A two-helix minibinder for the glycine cleavage system H protein

The target was the glycine cleavage system H protein, with the sequence: MKRYTKTHEWVDENGYVGITEHAQEKLGDIVYVDLPEVGVELKKGDILLSIESVKAASDIYVPVSGKIVEVNEELDSQPELINEDAEGKGWIIKIEFSNKEEFDELMSEEEYKEFLENEGES

The starting design, a minibinder of 68 residues, had the sequence: NIREIIEEILRLIEYIMRYIMKIIKKIESGGEDAEEVVEEYLEQIRKLRDMIREKIEELRRAIREASQ

Backbone model:
Amino acid sequence: MKRYTKTHEWVDENGYVGITEHAQEKLGDIVYVDLPEVGVELKKGDILLSIESVKAASDIYVPVSGKIVEVNEELDSQPELINEDAEGKGWIIKIEFSNKEEFDELMSEEEYKEFLENEGES
Amino acid sequence: NIREIIEEILRLIEYIMRYIMKIIKKIESGGEDAEEVVEEYLEQIRKLRDMIREKIEELRRAIREASQ
């Protein structure tokens, strides 16, 4: 089960983190990912890393506080995995939660879909 | 338009430089997988080079249009 942020990140129950399908569509072809180091401790809302496309760079924010315990090293040489499967094989880090309540406070998938519809209507 | 195309080319060149730095660091650290990892980085550099080539053609078209 995934939870979502207003800045288009997802996190699942196991602590895997990435960007949403919506976010990768807006970025276009991703050409570089500056992966963080394992062992870094972050607070919710800290900048996790930048994802780079031909058109733009996007800062990615950590959705929940915790410690990075894994990184997807395939993104070093295959950043396009994010375009191909942003919410699966395109995962970026695994975080060990330091505050489980932060996870429960994020948007559900249905709330995120509703959030996207409201952003598109103005 | 011409400025945006140039800025995109410069960004692609920067990413090539970052992959070159990854290659240097991997060679310095060594390891059994160094040759394979370096080849993967070289493949990314070739993709970025091809993207630059495409952007150069866009630049040529934009310059031609601006000179009318």

The site on the target took in strand residues Val31, Tyr32, Glu52, Ser53 and Ala56, loop residues Asp29, Val54 and Lys55, and helical residues Asp76, Ser77, Pro79 and Glu80. All structures and outcomes described here were computed, and none was measured. Each round altered the running best and was compared with it, beginning from a design that could not be placed on the target with confidence.

Round one put tryptophan in place of Tyr41, in the binder's second helix, and predicted affinity stayed about the same. Neither version had a reliable placement, so there were no contacts to compare. Tyrosine was retained.

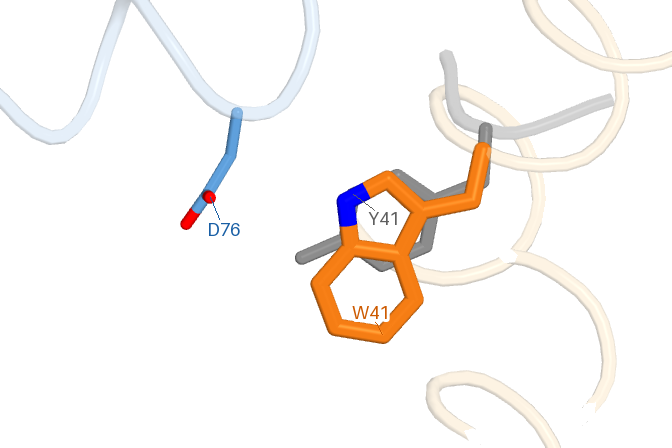
Tryptophan in place of Tyr41 near target Asp76, with the old side chain gray, the new one orange and target residues blue. Here and below, any dashes link polar atoms that lie close in one sampled model; some don't hold up in repeat predictions, and the text doesn't count them.

With lysine in place of Val37, also in the second helix, computed binding went up. The design now settled onto the target, with Lys37 hydrogen bonded to the target's Ser77. A long side chain ending in an amine probably suited this polar, acidic region better than a short hydrocarbon. This became the running best.

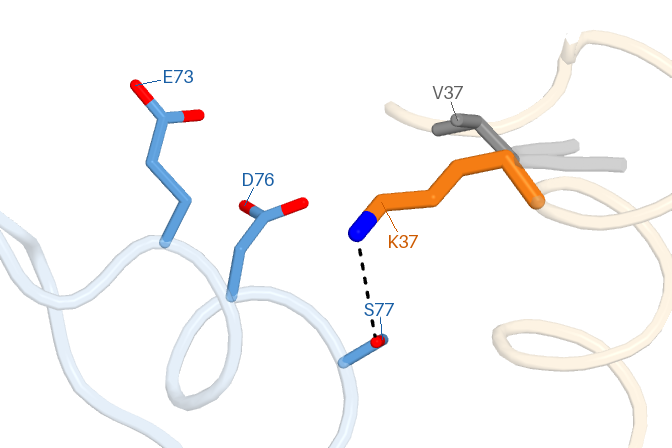
Lysine in place of Val37, with target Glu73, Asp76 and Ser77.

Threonine in place of Tyr19, in the first helix, was predicted to be harmful. The tyrosine had lain against the target's Tyr32 and hydrogen bonded to the backbone of Val31, and without it the placement became uncertain. Threonine also has a hydroxyl, but presumably lacked the reach and the flat ring needed for both jobs. Tyr19 stayed.

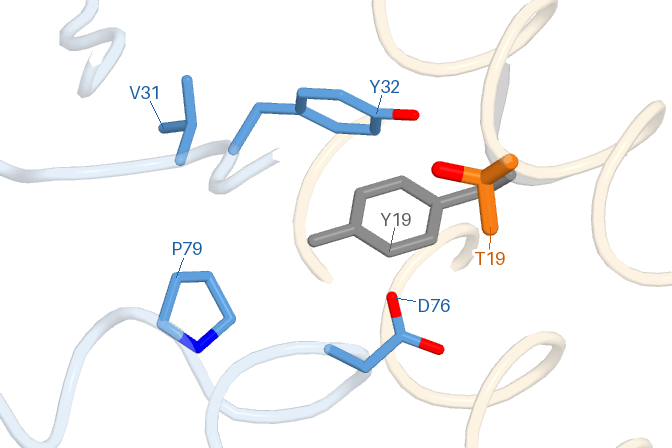
Threonine in place of Tyr19, with target Val31, Tyr32, Asp76 and Pro79.

Round four combined aspartate in place of Arg11 with methionine in place of Arg18, and came out behind in the prediction. In the first helix, Arg11 had hydrogen bonded to the backbone of the target's Val54, while Arg18 had rested on Tyr32. The variant had no dependable placement and was dropped. Losing two positive charges beside an acidic target was a plausible cause, though the separate effects were unknown.

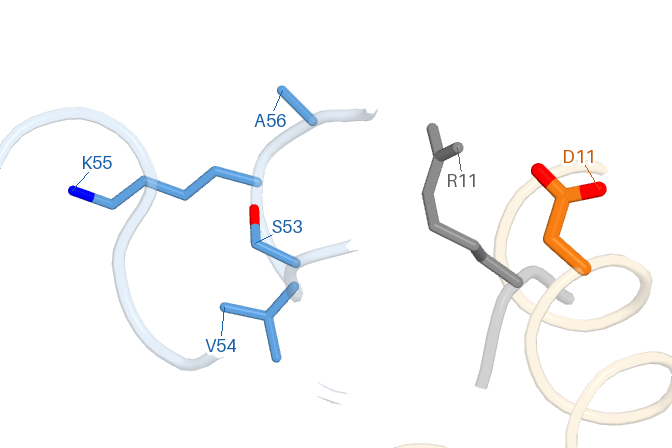
Aspartate in place of Arg11, with target Ser53, Val54, Lys55 and Ala56.

Predicted affinity rose with alanine in place of Tyr15. This first-helix tyrosine had touched the target's Val31, Tyr32 and Glu52, hydrogen bonding to the last, whereas alanine met only Val31. Elsewhere, binder Arg18 gained a salt bridge to Glu52, Arg11 reached the target's Lys55, and Met51 reached Asp29. Binder Lys37 lost its hydrogen bond to Ser77, and Gln44 lost those to Glu80 and the Ser77 backbone. The bulky ring may have prevented a better seating of the helices, despite its own contacts. Alanine was carried forward.

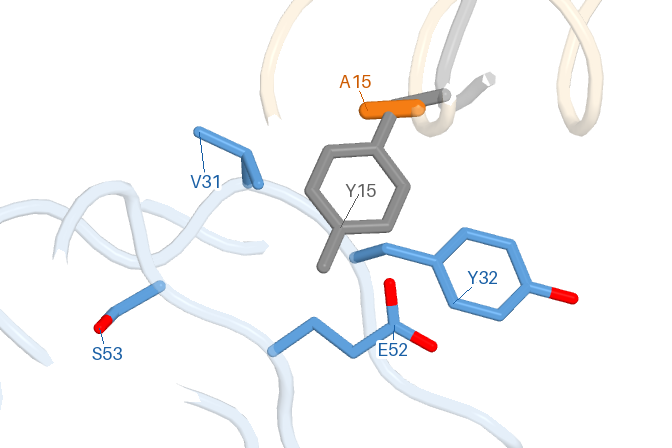
Alanine in place of Tyr15, with target Val31, Tyr32, Glu52 and Ser53.

Phenylalanine in place of Leu12, together with serine in place of Glu40, sent computed binding sharply down. Leu12 in the first helix had only grazed the target's Val31 and Val54, and Glu40 in the second had hydrogen bonded to Ser77. The variant could not be confidently positioned and was discarded. The ring might have crowded the valines, or serine might have been too short to reach its partner.

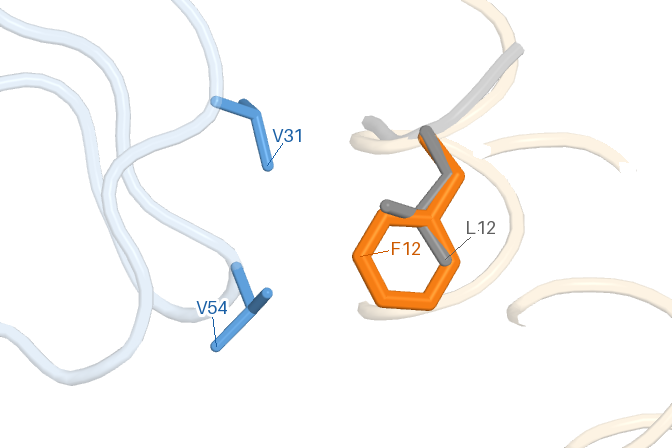
Phenylalanine in place of Leu12, with target Val31 and Val54.

Round seven tried alanine in place of Leu12 and glutamine in place of Tyr19, and predicted affinity fell steeply. No reliable placement remained, so the running best stood. Alanine shortened the side chain facing the target's two valines, and glutamine removed the ring that had met Tyr32 and presented a hydroxyl to the Val31 backbone. The result agreed with round three on the value of Tyr19, without isolating it.

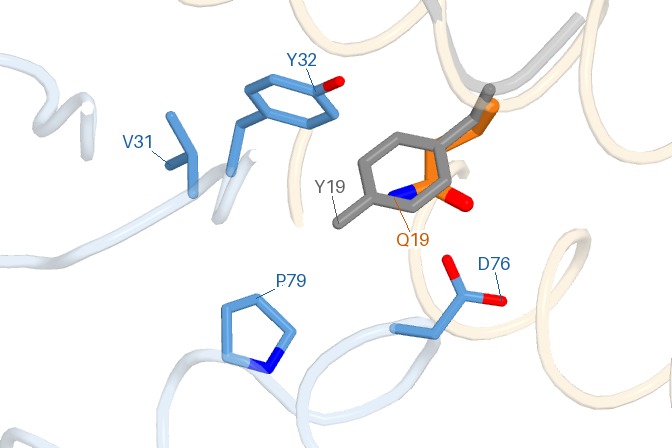
Glutamine in place of Tyr19, with target Val31, Tyr32, Asp76 and Pro79.

Isoleucine in place of Leu12, paired with methionine in place of Gln44, was predicted to be helpful. Ile12 packed against the target's Val54, which leucine had only brushed. In the second helix, Met44 lay on the target's Pro79 as glutamine had, but offered a less polar surface to the proline ring. Either substitution could have improved the hydrophobic fit, and both joined the running best.

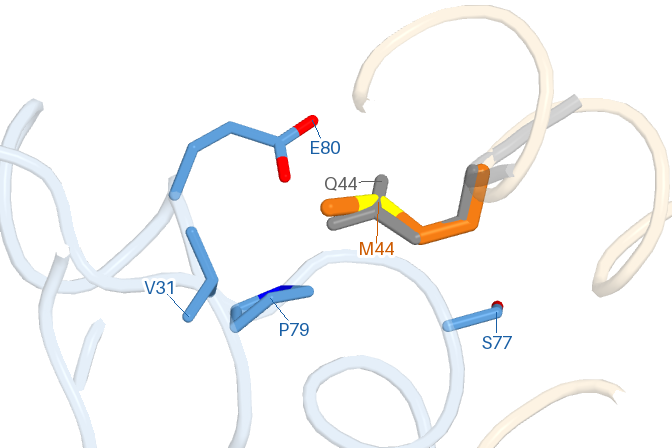
Methionine in place of Gln44, with target Val31, Ser77, Pro79 and Glu80.

Round nine, with aspartate in place of Glu8 and threonine in place of Leu48, came out far behind in the prediction. Glu8 in the first helix had leaned on the target's Val54, and Leu48 in the second on Val31. Both replacements were shorter and offered less hydrocarbon to the valines, which may explain why the placement became uncertain. Neither was kept.

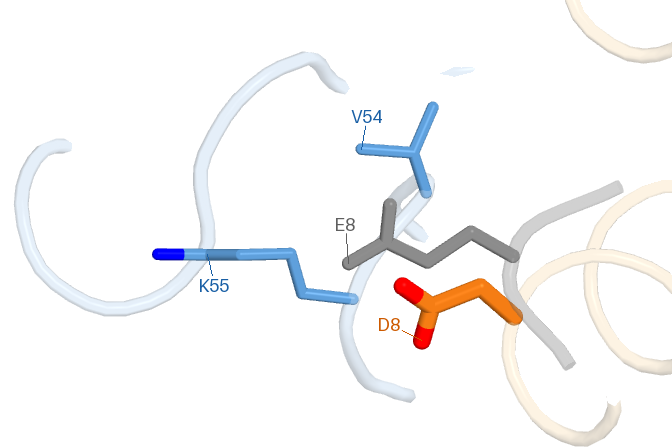
Aspartate in place of Glu8, with target Val54 and Lys55.

Computed binding went down with glycine in place of Lys37 and glutamine in place of Lys47. By then these second-helix lysines formed salt bridges with the target's Asp76 and Glu80, respectively. Glycine made no lasting contact, and glutamine scarcely reached Glu80. The loss of two charge pairs was the likely reason, perhaps compounded by glycine's tendency to loosen helices. Both lysines remained.

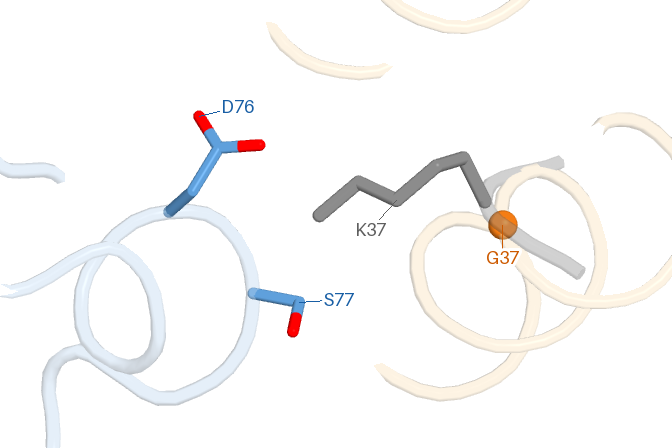
Glycine in place of Lys37, with target Asp76 and Ser77.

Histidine in place of Met51 and methionine in place of the binder's Lys55, both in the second helix, were together predicted to be very harmful. Met51 had covered the target's Asp29 and Val31, but the more polar histidine kept only Asp29. Position 55 lost its faint contact with the target's Val54, and binder Glu8 also came away from that residue. Poorer coverage of both valines probably contributed, and the pair was set aside.

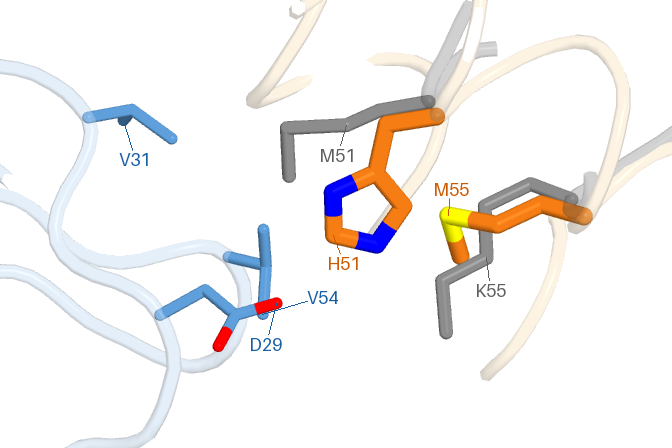
Histidine in place of Met51 and methionine in place of binder Lys55, with target Asp29, Val31 and Val54.

Round twelve placed lysine in place of Arg18 and arginine in place of the binder's Lys55, and came out ahead in the prediction. Lys18 preserved both the packing on the target's Tyr32 and the salt bridge to Glu52. Arg55 lightly touched the target's Asp29 as well as Val54. These small differences did not clearly explain the gain. The two charge-preserving substitutions were adopted together.

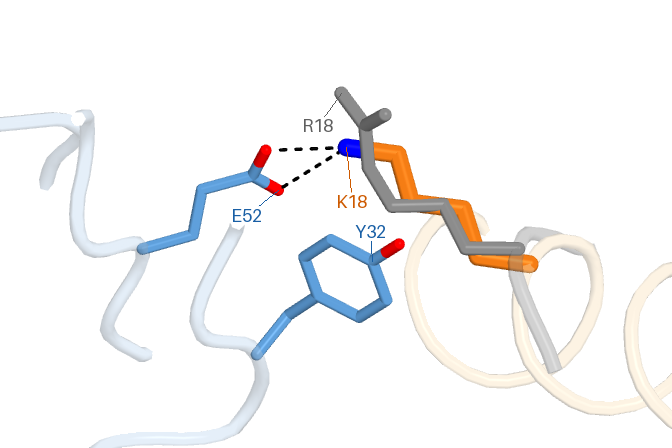
Lysine in place of Arg18, with target Tyr32 and Glu52.

Serine in place of Lys18 made predicted affinity fall sharply. Serine still touched the target's Tyr32, but the salt bridge to Glu52 disappeared, and binder Glu8 lost contact with Val54. This single substitution suggested that position 18 needed a long, positively charged side chain, and lysine stayed.

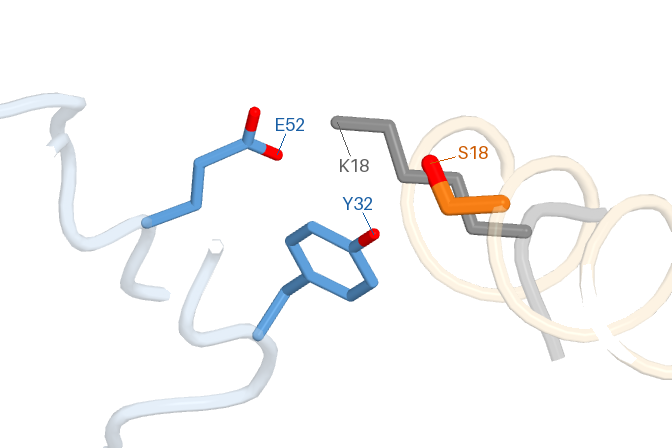
Serine in place of Lys18, with target Tyr32 and Glu52.

Round fourteen returned to tryptophan in place of Tyr41, which was predicted to be harmless but no real improvement. Tyrosine now hydrogen bonded to the target's Asp76 and packed on Asp76 and Ser77. Tryptophan did the same and added a hydrogen bond to the Asp76 backbone. Either aromatic hydrogen-bond donor apparently served, and the running best kept tyrosine.

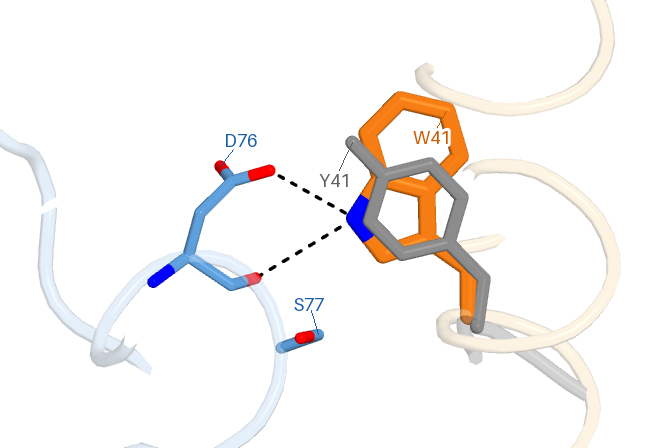
Tryptophan in place of Tyr41, with target Asp76 and Ser77.

With lysine in place of Arg11 and glutamate in place of Lys18, computed binding went down a long way. Arg11 had packed on the target's Val54 and Lys55 and hydrogen bonded to the backbone of both, whereas lysine kept only the Val54 packing. Glu18 still met Tyr32, but brought a negative charge to the former salt bridge with Glu52. Lost hydrogen bonds and repulsion could both have mattered, and neither substitution was retained.

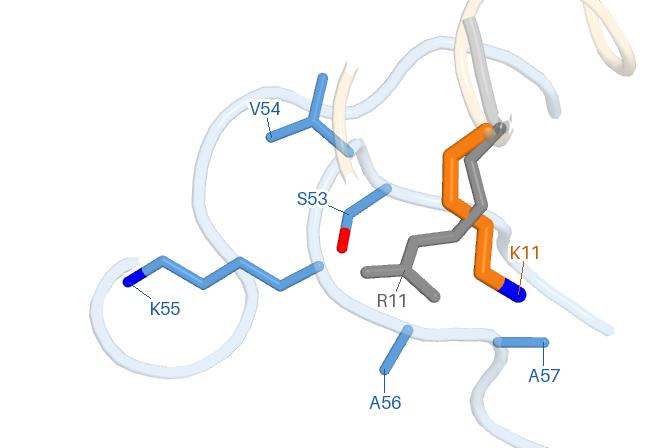
Lysine in place of Arg11, with target Ser53, Val54, Lys55, Ala56 and Ala57.

Asparagine in place of Tyr41 came out behind in the prediction. It made no steady contact with the target, and the binder also lost the Lys37 salt bridge to Asp76 and the Glu40 hydrogen bond to Ser77. New contacts with Ser77, from binder Met44 and Lys47, did not compensate. A large ring seemed to steady this part of the interface, so Tyr41 remained.

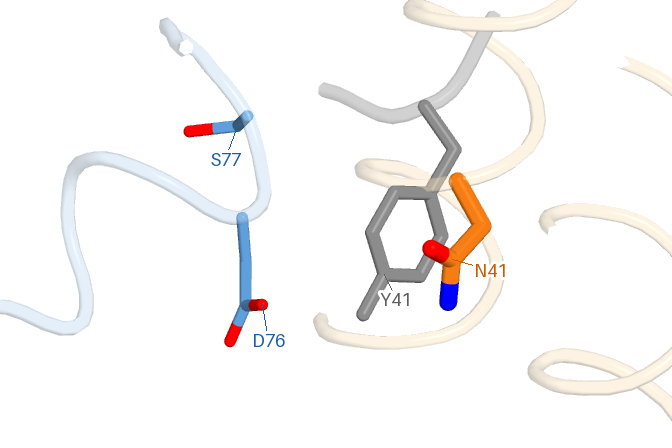
Asparagine in place of Tyr41, with target Asp76 and Ser77.

Predicted affinity fell with phenylalanine in place of Met51. Both side chains packed on the target's Asp29 and Val31, so the contacts did not explain the difference. Flexible methionine may have fitted where a rigid ring fitted less well, as with histidine earlier. Methionine was kept.

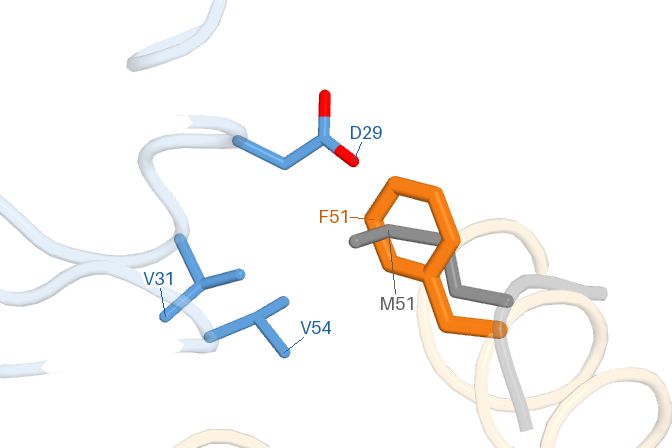
Phenylalanine in place of Met51, with target Asp29, Val31 and Val54.

Tyrosine in place of Arg11 was predicted to be harmful. The ring lay against the target's Val54, Lys55 and Ala56, but made neither of arginine's backbone hydrogen bonds. Broader packing apparently could not replace the guanidinium group, whose several donors suit backbone carbonyls. Arginine stayed.

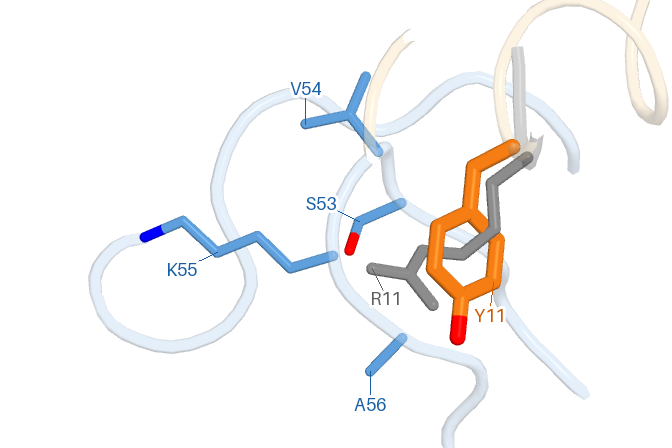
Tyrosine in place of Arg11, with target Ser53, Val54, Lys55 and Ala56.

The best design overall was the one from round twelve, carrying Ile12, Ala15, Lys18, Lys37, Met44 and Arg55. It came out far ahead of the start in the prediction and had a confidently modelled interface. Its sequence was: NIREIIEEILRIIEAIMKYIMKIIKKIESGGEDAEEKVEEYLEMIRKLRDMIRERIEELRRAIREASQ

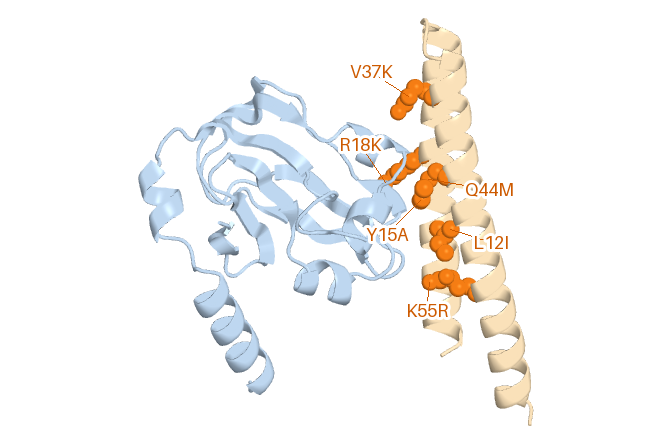
The final complex, with the target pale blue, the binder pale orange and side chains that differ from the start as orange spheres.

On the binder's first helix, the predictions favored arginine at 11 for the backbone of the target's Val54 and Lys55, a small residue at 15 over Val31, a long positive side chain at 18 for Glu52, and tyrosine at 19 for Tyr32 and the Val31 backbone. On the second, they favored lysine at 37 and a large aromatic hydrogen-bond donor at 41, both facing Asp76, and flexible methionine at 51 over Asp29 and Val31.

Support was less direct, coming from paired substitutions, for binder Glu8 and Ile12 against Val54, Glu40 against Ser77, Met44 against Pro79, Lys47 against Glu80, Leu48 against Val31, and Arg55 at the edge. Binder Lys22, which met Tyr32 and formed a salt bridge with Asp76, was never varied. The predictions argued against tyrosine's bulk at 15, rings at 51, short side chains at 19 and 41, and giving up arginine at 11 or the positive charge at 18. Overall, they favored well-fitted nonpolar contacts over the target's valines and proline, bordered by positive charges that reached its acidic residues.